# Side-chain replacements in a minibinder against a ribonuclease HI family protein

The target is a ribonuclease HI family protein from Lactobacillales. The site is a stretch of β-sheet bearing aromatic and aliphatic side chains, together with neighboring helices and loops that add polar and charged groups.

Target sequence: MLNVNTDAAVKGNPGPAGIGILISGQTIHEQIARPLEGLWDNHQAEFEAILQAMQWLIDHNLTDQMVFLHSDSKTAVDLLHQGTTKNKDFQPYLQAIYELEEYFSYITIDWRSQRHNKGADHLARQALQRARKNK

Starting binder, 72 residues: MSEAERKFKEEVIRIFKKYLGLRGPSLAALEAASPEDVRRLAELVAQGRFVTPRFRERVSRNALRELAAAAQ

Co-folded model of the target and the binder:
Amino acid sequence: MLNVNTDAAVKGNPGPAGIGILISGQTIHEQIARPLEGLWDNHQAEFEAILQAMQWLIDHNLTDQMVFLHSDSKTAVDLLHQGTTKNKDFQPYLQAIYELEEYFSYITIDWRSQRHNKGADHLARQALQRARKNK
Amino acid sequence: MSEAERKFKEEVIRIFKKYLGLRGPSLAALEAASPEDVRRLAELVAQGRFVTPRFRERVSRNALRELAAAAQ
Repeated sequence: MLNVNTDAAVKGNPGPAGIGILISGQTIHEQIARPLEGLWDNHQAEFEAILQAMQWLIDHNLTDQMVFLHSDSKTAVDLLHQGTTKNKDFQPYLQAIYELEEYFSYITIDWRSQRHNKGADHLARQALQRARKNK
Repeated sequence: MSEAERKFKEEVIRIFKKYLGLRGPSLAALEAASPEDVRRLAELVAQGRFVTPRFRERVSRNALRELAAAAQ
């Protein structure tokens, strides 16, 4: 079983962005802070954090167990639960995330308040600082 | 660990096999999971809190009702 926490930090909207990913299990503890290239909408950056966390697990062969992914973006989680969106900027993210879900034995994507997502938030802010320095 | 926890896990596995066609790697993952993790998954599913459209299409109202009852 793996617990995954994701968050994004954006300066402005759109603006420079960073994502934070925490992965915790019995034998694995990974902290990922990644600056994003270009300018990002807040909600798209949250989707990107989820997508990159799932891809990281796939790339590391960590998909044959239960994965509990937590995001503090209620918008991203609600749209993933609905399965559709009228926003054409979000549709590609829903499709991409659903395609990656097929690699997992079990994955959940659910909401957590920011108070319970502080580690991922911290990593996202660190990544945002690097993104601003490099641009 | 306890007999009650083991029986609950077996009941969740029975429900998932009956309504969700649980087999292969997904069944193995659930069988290997701790009773606490199985309870957490069953509660999220019963509340409709996890979701991709594909898994939602496979989860029946009867599966949700049985999971909710087992979690109490």

All structures and binding outcomes here are computational estimates, and none has been measured. Each mutant carries replacements in the binder and is compared with the design it is made from, the best so far, which I call the current lead.

## V51R

Binder Val51 sits in a loop and only grazes target His81. The predicted call for V51R is reduced binding. The mutant has no reliable pose, so contacts cannot explain the loss, and the starting design remains the current lead.

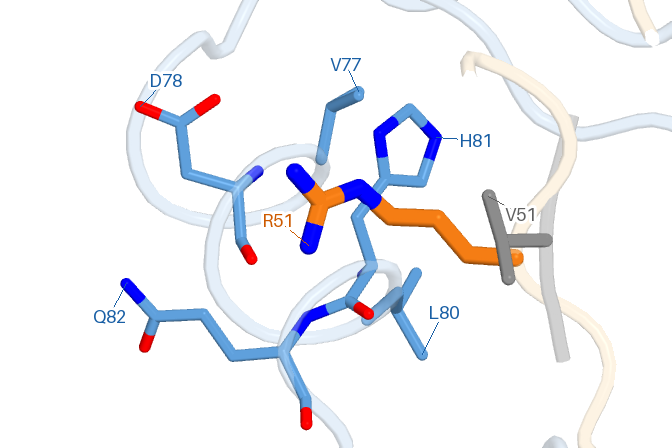
V51R overlaid on the earlier pose near target Leu80 and His81, with the old side chain gray, the new one orange and target residues blue. Dashes in these pictures mark polar contacts in a single prediction; only those that persist from model to model count as bonds in the text.

## S26E

Ser26, in binder helix 2, makes marginal contact with target Ser105 and Tyr106. When S26E is modeled, the complex is stabilized, and this mutant becomes the current lead.

Glu26 packs against both residues and forms a backbone hydrogen bond with Tyr106. The pose also shifts: binder Phe50 gains target His81 and Ile109, binder Pro53 gains target Glu101, and binder Thr52 leaves target Tyr98. No new salt bridge appears, so the benefit probably comes from better seating more than from charge.

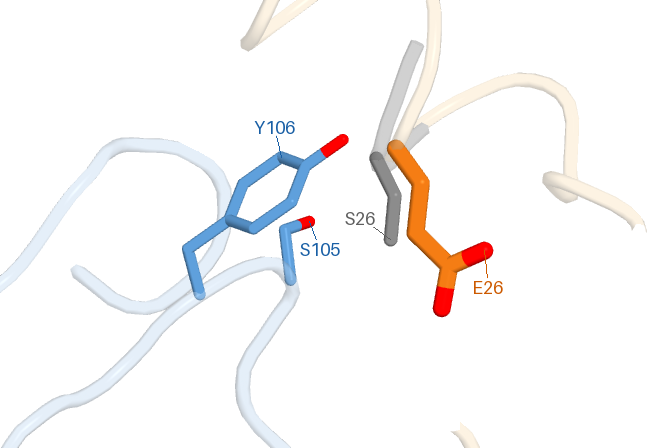
S26E beside target Ser105 and Tyr106.

## L41Y

Leu41, in binder helix 3, rests on target Met66 and Tyr106. Going by the prediction, L41Y may well bind far less tightly than the current lead. No dependable pose emerges, perhaps because a rigid, hydroxyl-tipped ring cannot fit the nonpolar space that leucine fills.

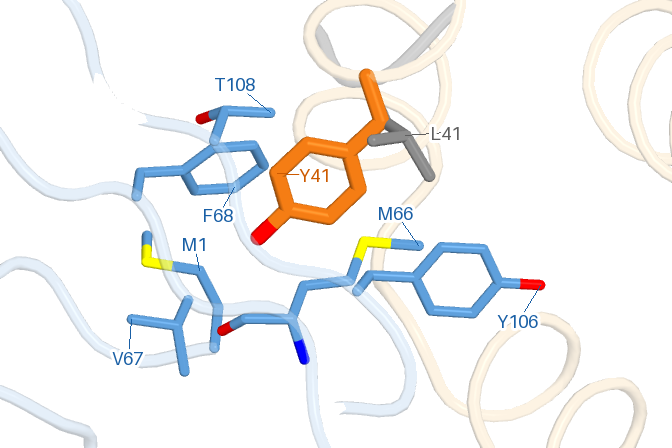
L41Y overlaid on the earlier pose near target Met66, Phe68 and Tyr106.

## L30Q and F50W

Leu30 in binder helix 2 contacts target Tyr106, while binder loop residue Phe50 lies against target Leu80, His81, Tyr98 and Ile109. The pair is predicted to reduce binding sharply and yields no trustworthy pose. Glutamine's polarity or tryptophan's bulk could be responsible, but the two are not separated.

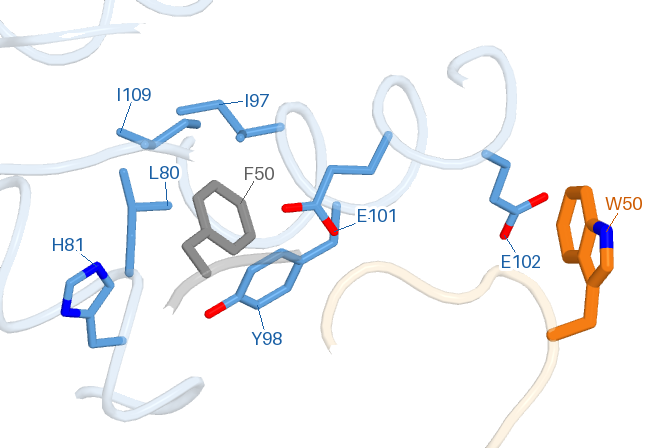
F50W overlaid on the earlier pose near target Leu80, His81, Tyr98 and Ile109.

## R56V

Arg56, in binder helix 4, forms a salt bridge with target Glu101. With valine there, the modeled complex is strongly destabilized and its pose is uncertain. A short nonpolar side chain has neither arginine's reach nor its charge, which likely matters on this polar side of the site.

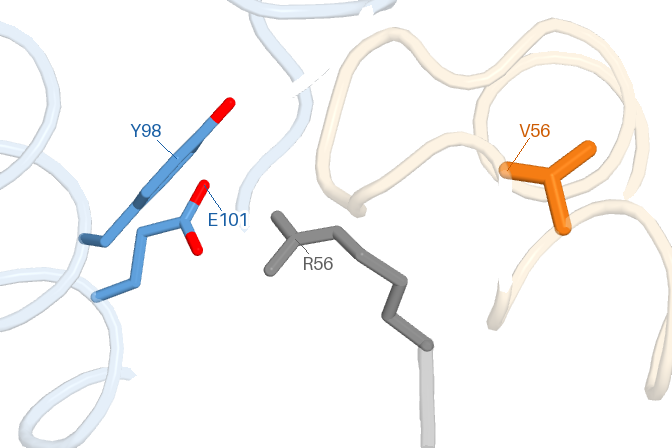
R56V overlaid on the earlier pose near target Tyr98 and Glu101.

## A29I and T52L

Ala29 in binder helix 2 touches target Gln65 and Tyr106. Binder loop residue Thr52 only skims target Glu101, Phe104, Ser105 and Ile107. The double mutant is predicted to bind more tightly than the current lead, and both replacements are carried forward.

Ile29 keeps alanine's contacts and adds target Asp64, while Leu52 settles against target Glu101 and Ile107. Elsewhere, binder Leu44 gains target Asp110 and binder Phe50 loses target Ile109. The larger aliphatic side chains plausibly fill loose spots, though neither can be credited alone.

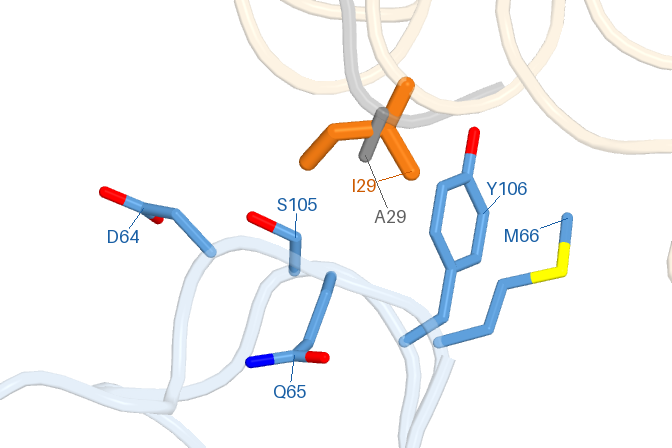
A29I beside target Asp64, Gln65 and Tyr106.

## A33L

Binder Ala33 lies in a loop against target Met66. The computed verdict on A33L is a large loss of binding, with no convincing pose. A methyl group may already take up most of the room here.

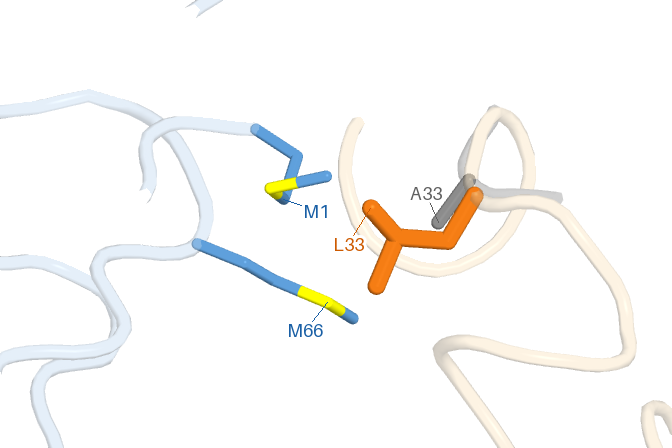
A33L overlaid on the earlier pose near target Met1 and Met66.

## R40Q and L41I

Arg40 in binder helix 3 hydrogen-bonds to target Asn3 and His70 and leans on Phe68, close to the like charge of target Arg112. Its neighbor Leu41 now contacts target Met66, Phe68 and Tyr106. Modeling both replacements greatly destabilizes the complex and leaves no reliable pose. Glutamine may fall short of arginine's partners, and β-branched isoleucine may fit worse than leucine.

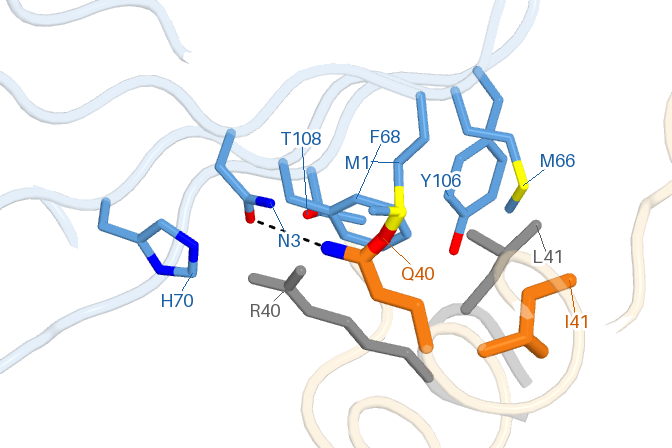
R40Q and L41I near target Asn3, Met66, Phe68, His70 and Tyr106.

## R40A

This mutant trims only binder Arg40, the partner of target Asn3, His70 and Phe68. On its own, R40A is expected to bind less tightly than the current lead.

Ala40 still touches Phe68, and binder Arg49 gains a backbone hydrogen bond to target His81, but the hydrogen bonds from position 40 are gone. They seem to be worth more than any relief from repulsion by target Arg112.

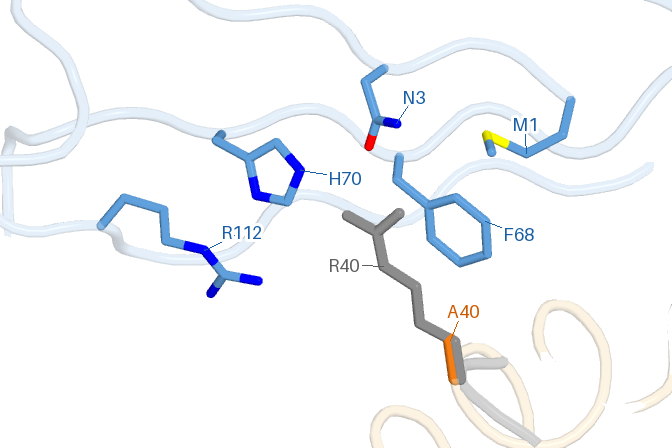
R40A near target Asn3, Phe68, His70 and Arg112.

## I29H and D37Y

Binder Ile29 packs against target Asp64, Gln65 and Tyr106, and Asp37 in binder helix 3 touches target Met1. The predicted call is much weaker binding, without a dependable pose. Either new ring could crowd its surroundings, but there are no contacts to confirm that.

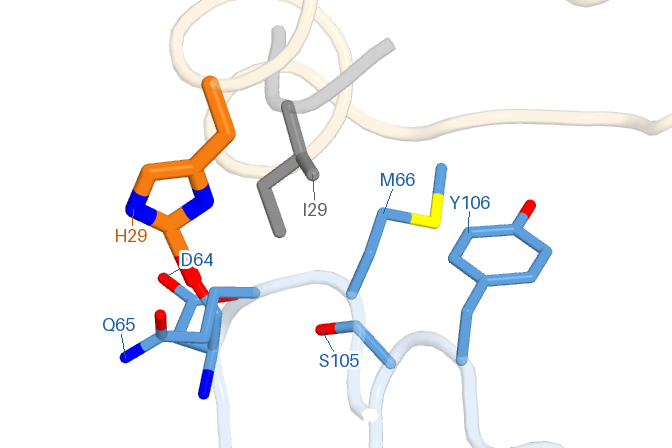
I29H near target Asp64, Gln65 and Tyr106.

## F16V

Phe16 reaches from binder helix 1 to target Tyr106. When F16V is modeled, the complex is heavily destabilized. Val16 makes no lasting contact with the target and is probably too short to replace the aromatic packing. It may also support the binder's own core less well.

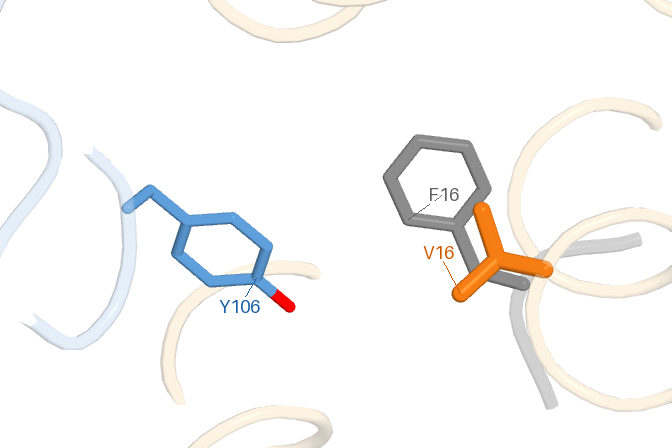
F16V near target Tyr106.

## L30I and L41A

Binder Leu30 now just brushes target Met66 and Tyr106, whereas binder Leu41 packs against both and against Phe68. In the prediction, this mutant binds far less tightly than the current lead and cannot be placed reliably. A gap left by Ala41 is a reasonable suspect, although L30I may contribute.

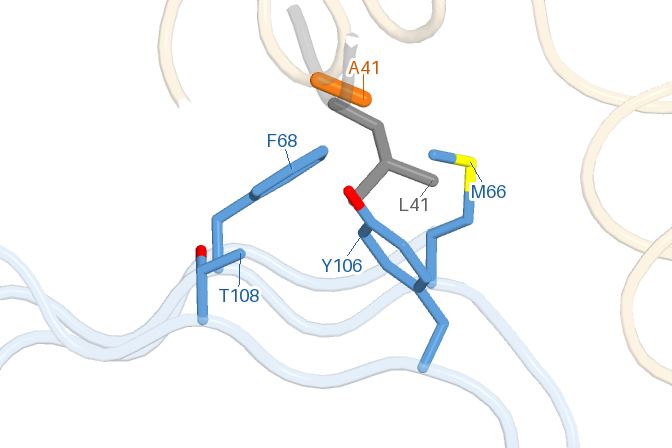
L41A near target Met66, Phe68 and Tyr106.

## A33T and V51L

Both positions are in binder loops: Ala33 rests on target Met66, and Val51 lightly touches target Ile107. Together the replacements are predicted to reduce binding.

Thr33 keeps Met66, and Leu51 gains target Leu80, Tyr98 and Ile109, but binder Phe16 comes off target Tyr106. That loss may outweigh the new packing, which would agree with F16V.

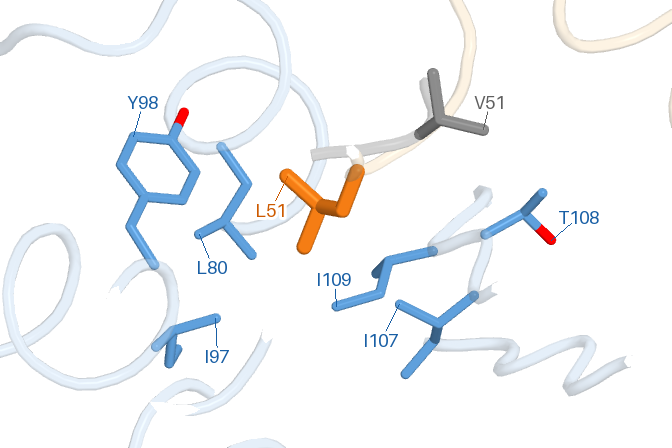
V51L beside target Leu80, Tyr98 and Ile109.

## L22M

Binder loop residue Leu22 is only just in contact with target Tyr106. With L22M, the modeled complex is destabilized. Met22 does pack against Tyr106, so the contacts do not explain the result.

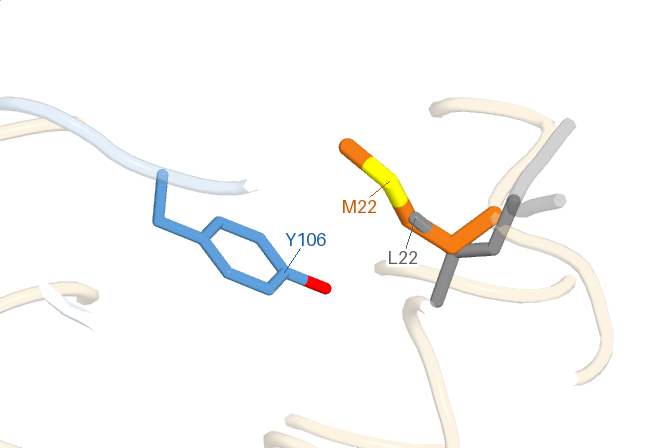
L22M beside target Tyr106.

## D37W

Binder Asp37 sits in helix 3 against target Met1. Taken alone, D37W is predicted to bind much less tightly than the current lead, and no clear pose results. Both mutants with an aromatic ring here fare badly, suggesting that the position needs a small side chain, a negative charge, or both.

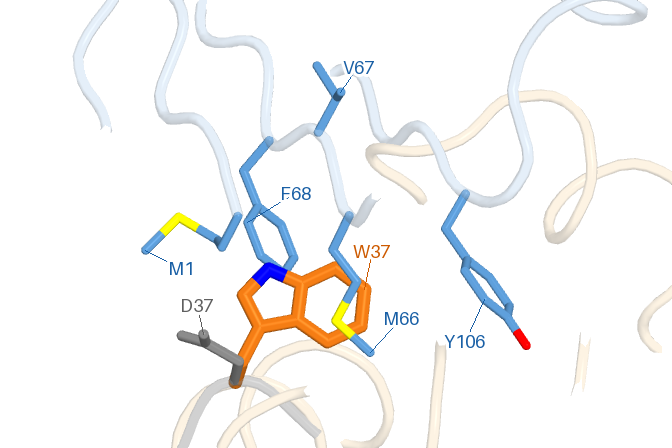
D37W overlaid on the earlier pose near target Met1, Met66 and Phe68.

## A46I

Ala46, in binder helix 3, has no persistent contact with the target. The predicted call for A46I is enhanced binding, making it the current lead.

Ile46 has no persistent contact either, but the following loop engages more fully. Binder Arg49 gains a backbone hydrogen bond to target His81, and binder Phe50 gains packing on target Ile109 and Asp110. The effect is presumably indirect, perhaps through internal packing that positions the loop.

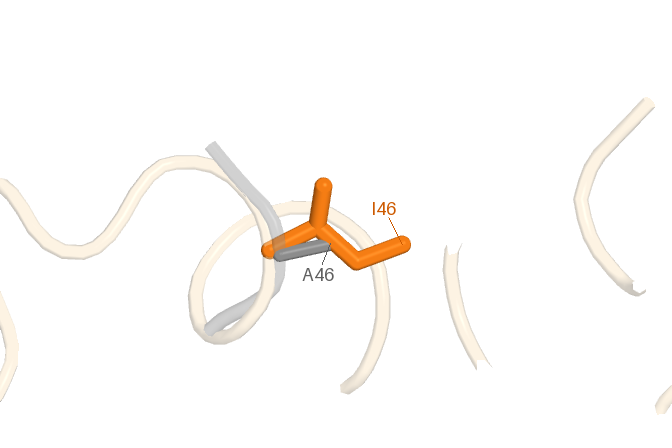
A46I, with no target residue near enough to be drawn.

## F50L and V51R

Binder Phe50 now contacts target His81, Ile109 and Asp110 and shares a main-chain hydrogen bond with Ile109. Binder Val51 grazes His81. When the pair is modeled, the complex is greatly destabilized.

Arg51 makes extensive contacts, including a salt bridge with target Glu101 and hydrogen bonds to target Tyr98 and the backbones of Leu80 and Ile107. Binder Leu52 and Pro53 also gain packing. However, Leu50 only skims target Ile107 and Thr108, and binder Arg40 and Arg49 lose their hydrogen bonds to target His70 and His81, respectively. The new contacts apparently cannot make up for the displaced ones.

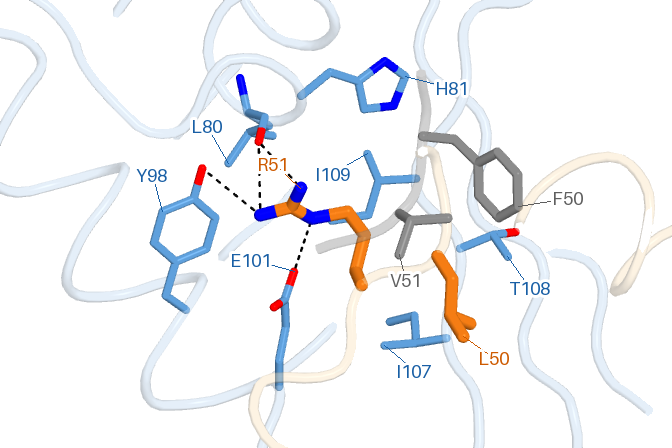
F50L and V51R near target His81, Tyr98, Glu101 and Ile109.

## L44F

Leu44, in binder helix 3, lies on target Phe68 and Thr108. By the computed estimate, L44F may well bind far less tightly than the current lead.

Phe44 keeps both contacts and adds target Asp110. Binder Phe50 gains target Ile107 but loses Asp110 and its main-chain bond to Ile109, and binder Leu52 also leaves Ile109. The larger ring seems to push the loop out of place.

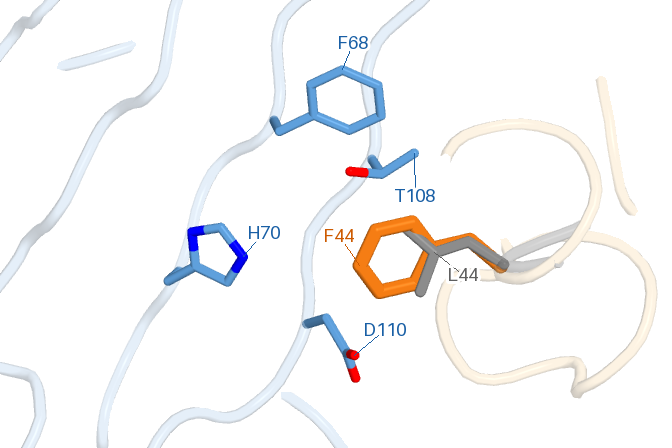
L44F beside target Phe68, Thr108 and Asp110.

## P25R and V51R

Pro25, in binder helix 2, makes no regular target contact, and binder Val51 just reaches target His81. The prediction for this pair is a steep drop in binding.

Arg25 forms a salt bridge with target Asp64. Arg51 hydrogen-bonds to the backbone of target Leu80 and contacts His81 and Tyr98. Meanwhile, binder Leu30 leaves target Tyr106, binder Arg40 loses its bond to target His70, and binder Phe50 loses its main-chain bond to target Ile109. These losses probably outweigh the gains, and every mutant containing V51R falls behind its parent.

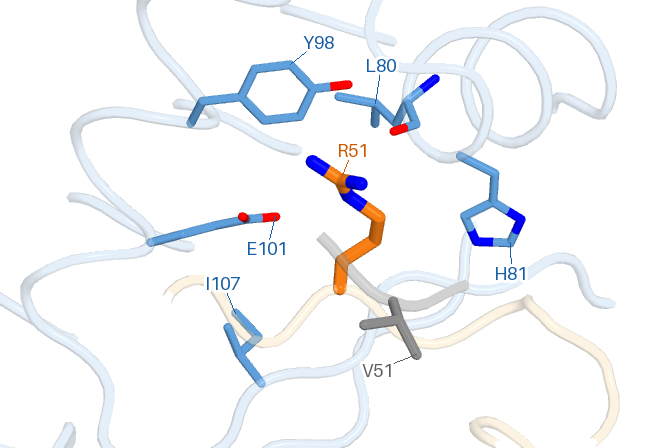
V51R near target Leu80, His81 and Tyr98.

## What this target wants from a binder

The best design carries S26E, A29I, A46I and T52L. It is predicted to bind far better than the starting design, and its interface is modeled with confidence.

Final sequence: MSEAERKFKEEVIRIFKKYLGLRGPELAILEAASPEDVRRLAELVIQGRFVLPRFRERVSRNALRELAAAAQ

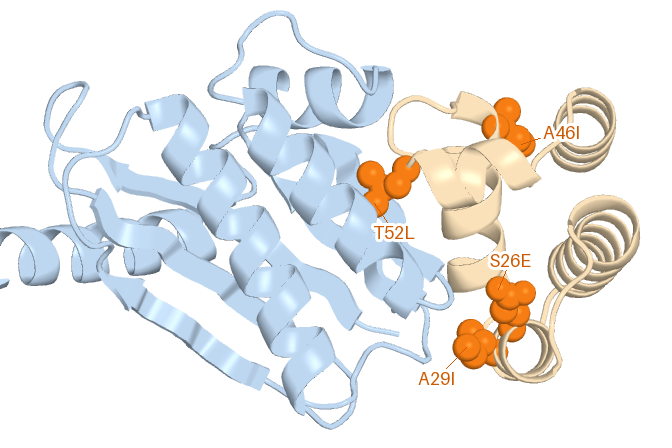
The final complex, with the target pale blue, the binder pale orange and side chains that differ from the start as orange spheres.

The predictions favor closely fitted nonpolar side chains over target Met66, Phe68 and Tyr106. On the binder, that means aromatic Phe16, aliphatic Ile29 and Leu30, small Ala33, and leucine at 41 and 44. Binder Phe55 and Glu26 also pack against target Tyr106, with Glu26 adding a backbone hydrogen bond.

Around that patch, they favor long polar side chains. Binder Arg40 bonds to target Asn3 and His70, and binder Arg56 ends up bonded to the backbone of target His81. Binder Arg54 pairs with target Glu102, although no mutant tests it. The preferred binder loop holds Phe50 against target His81, Ile109 and Asp110 with its main-chain bond to Ile109 intact. Binder Leu52 packs alongside, and Ile46 may help indirectly.

The predictions disfavor extra bulk at binder positions 33, 37, 41 and 44, shortening Phe16, Arg40 or Arg56, methionine at 22, and arginine at 51. They also argue against adding a contact, even a salt bridge, at the expense of the existing hold on target Tyr106, His70 or Ile109.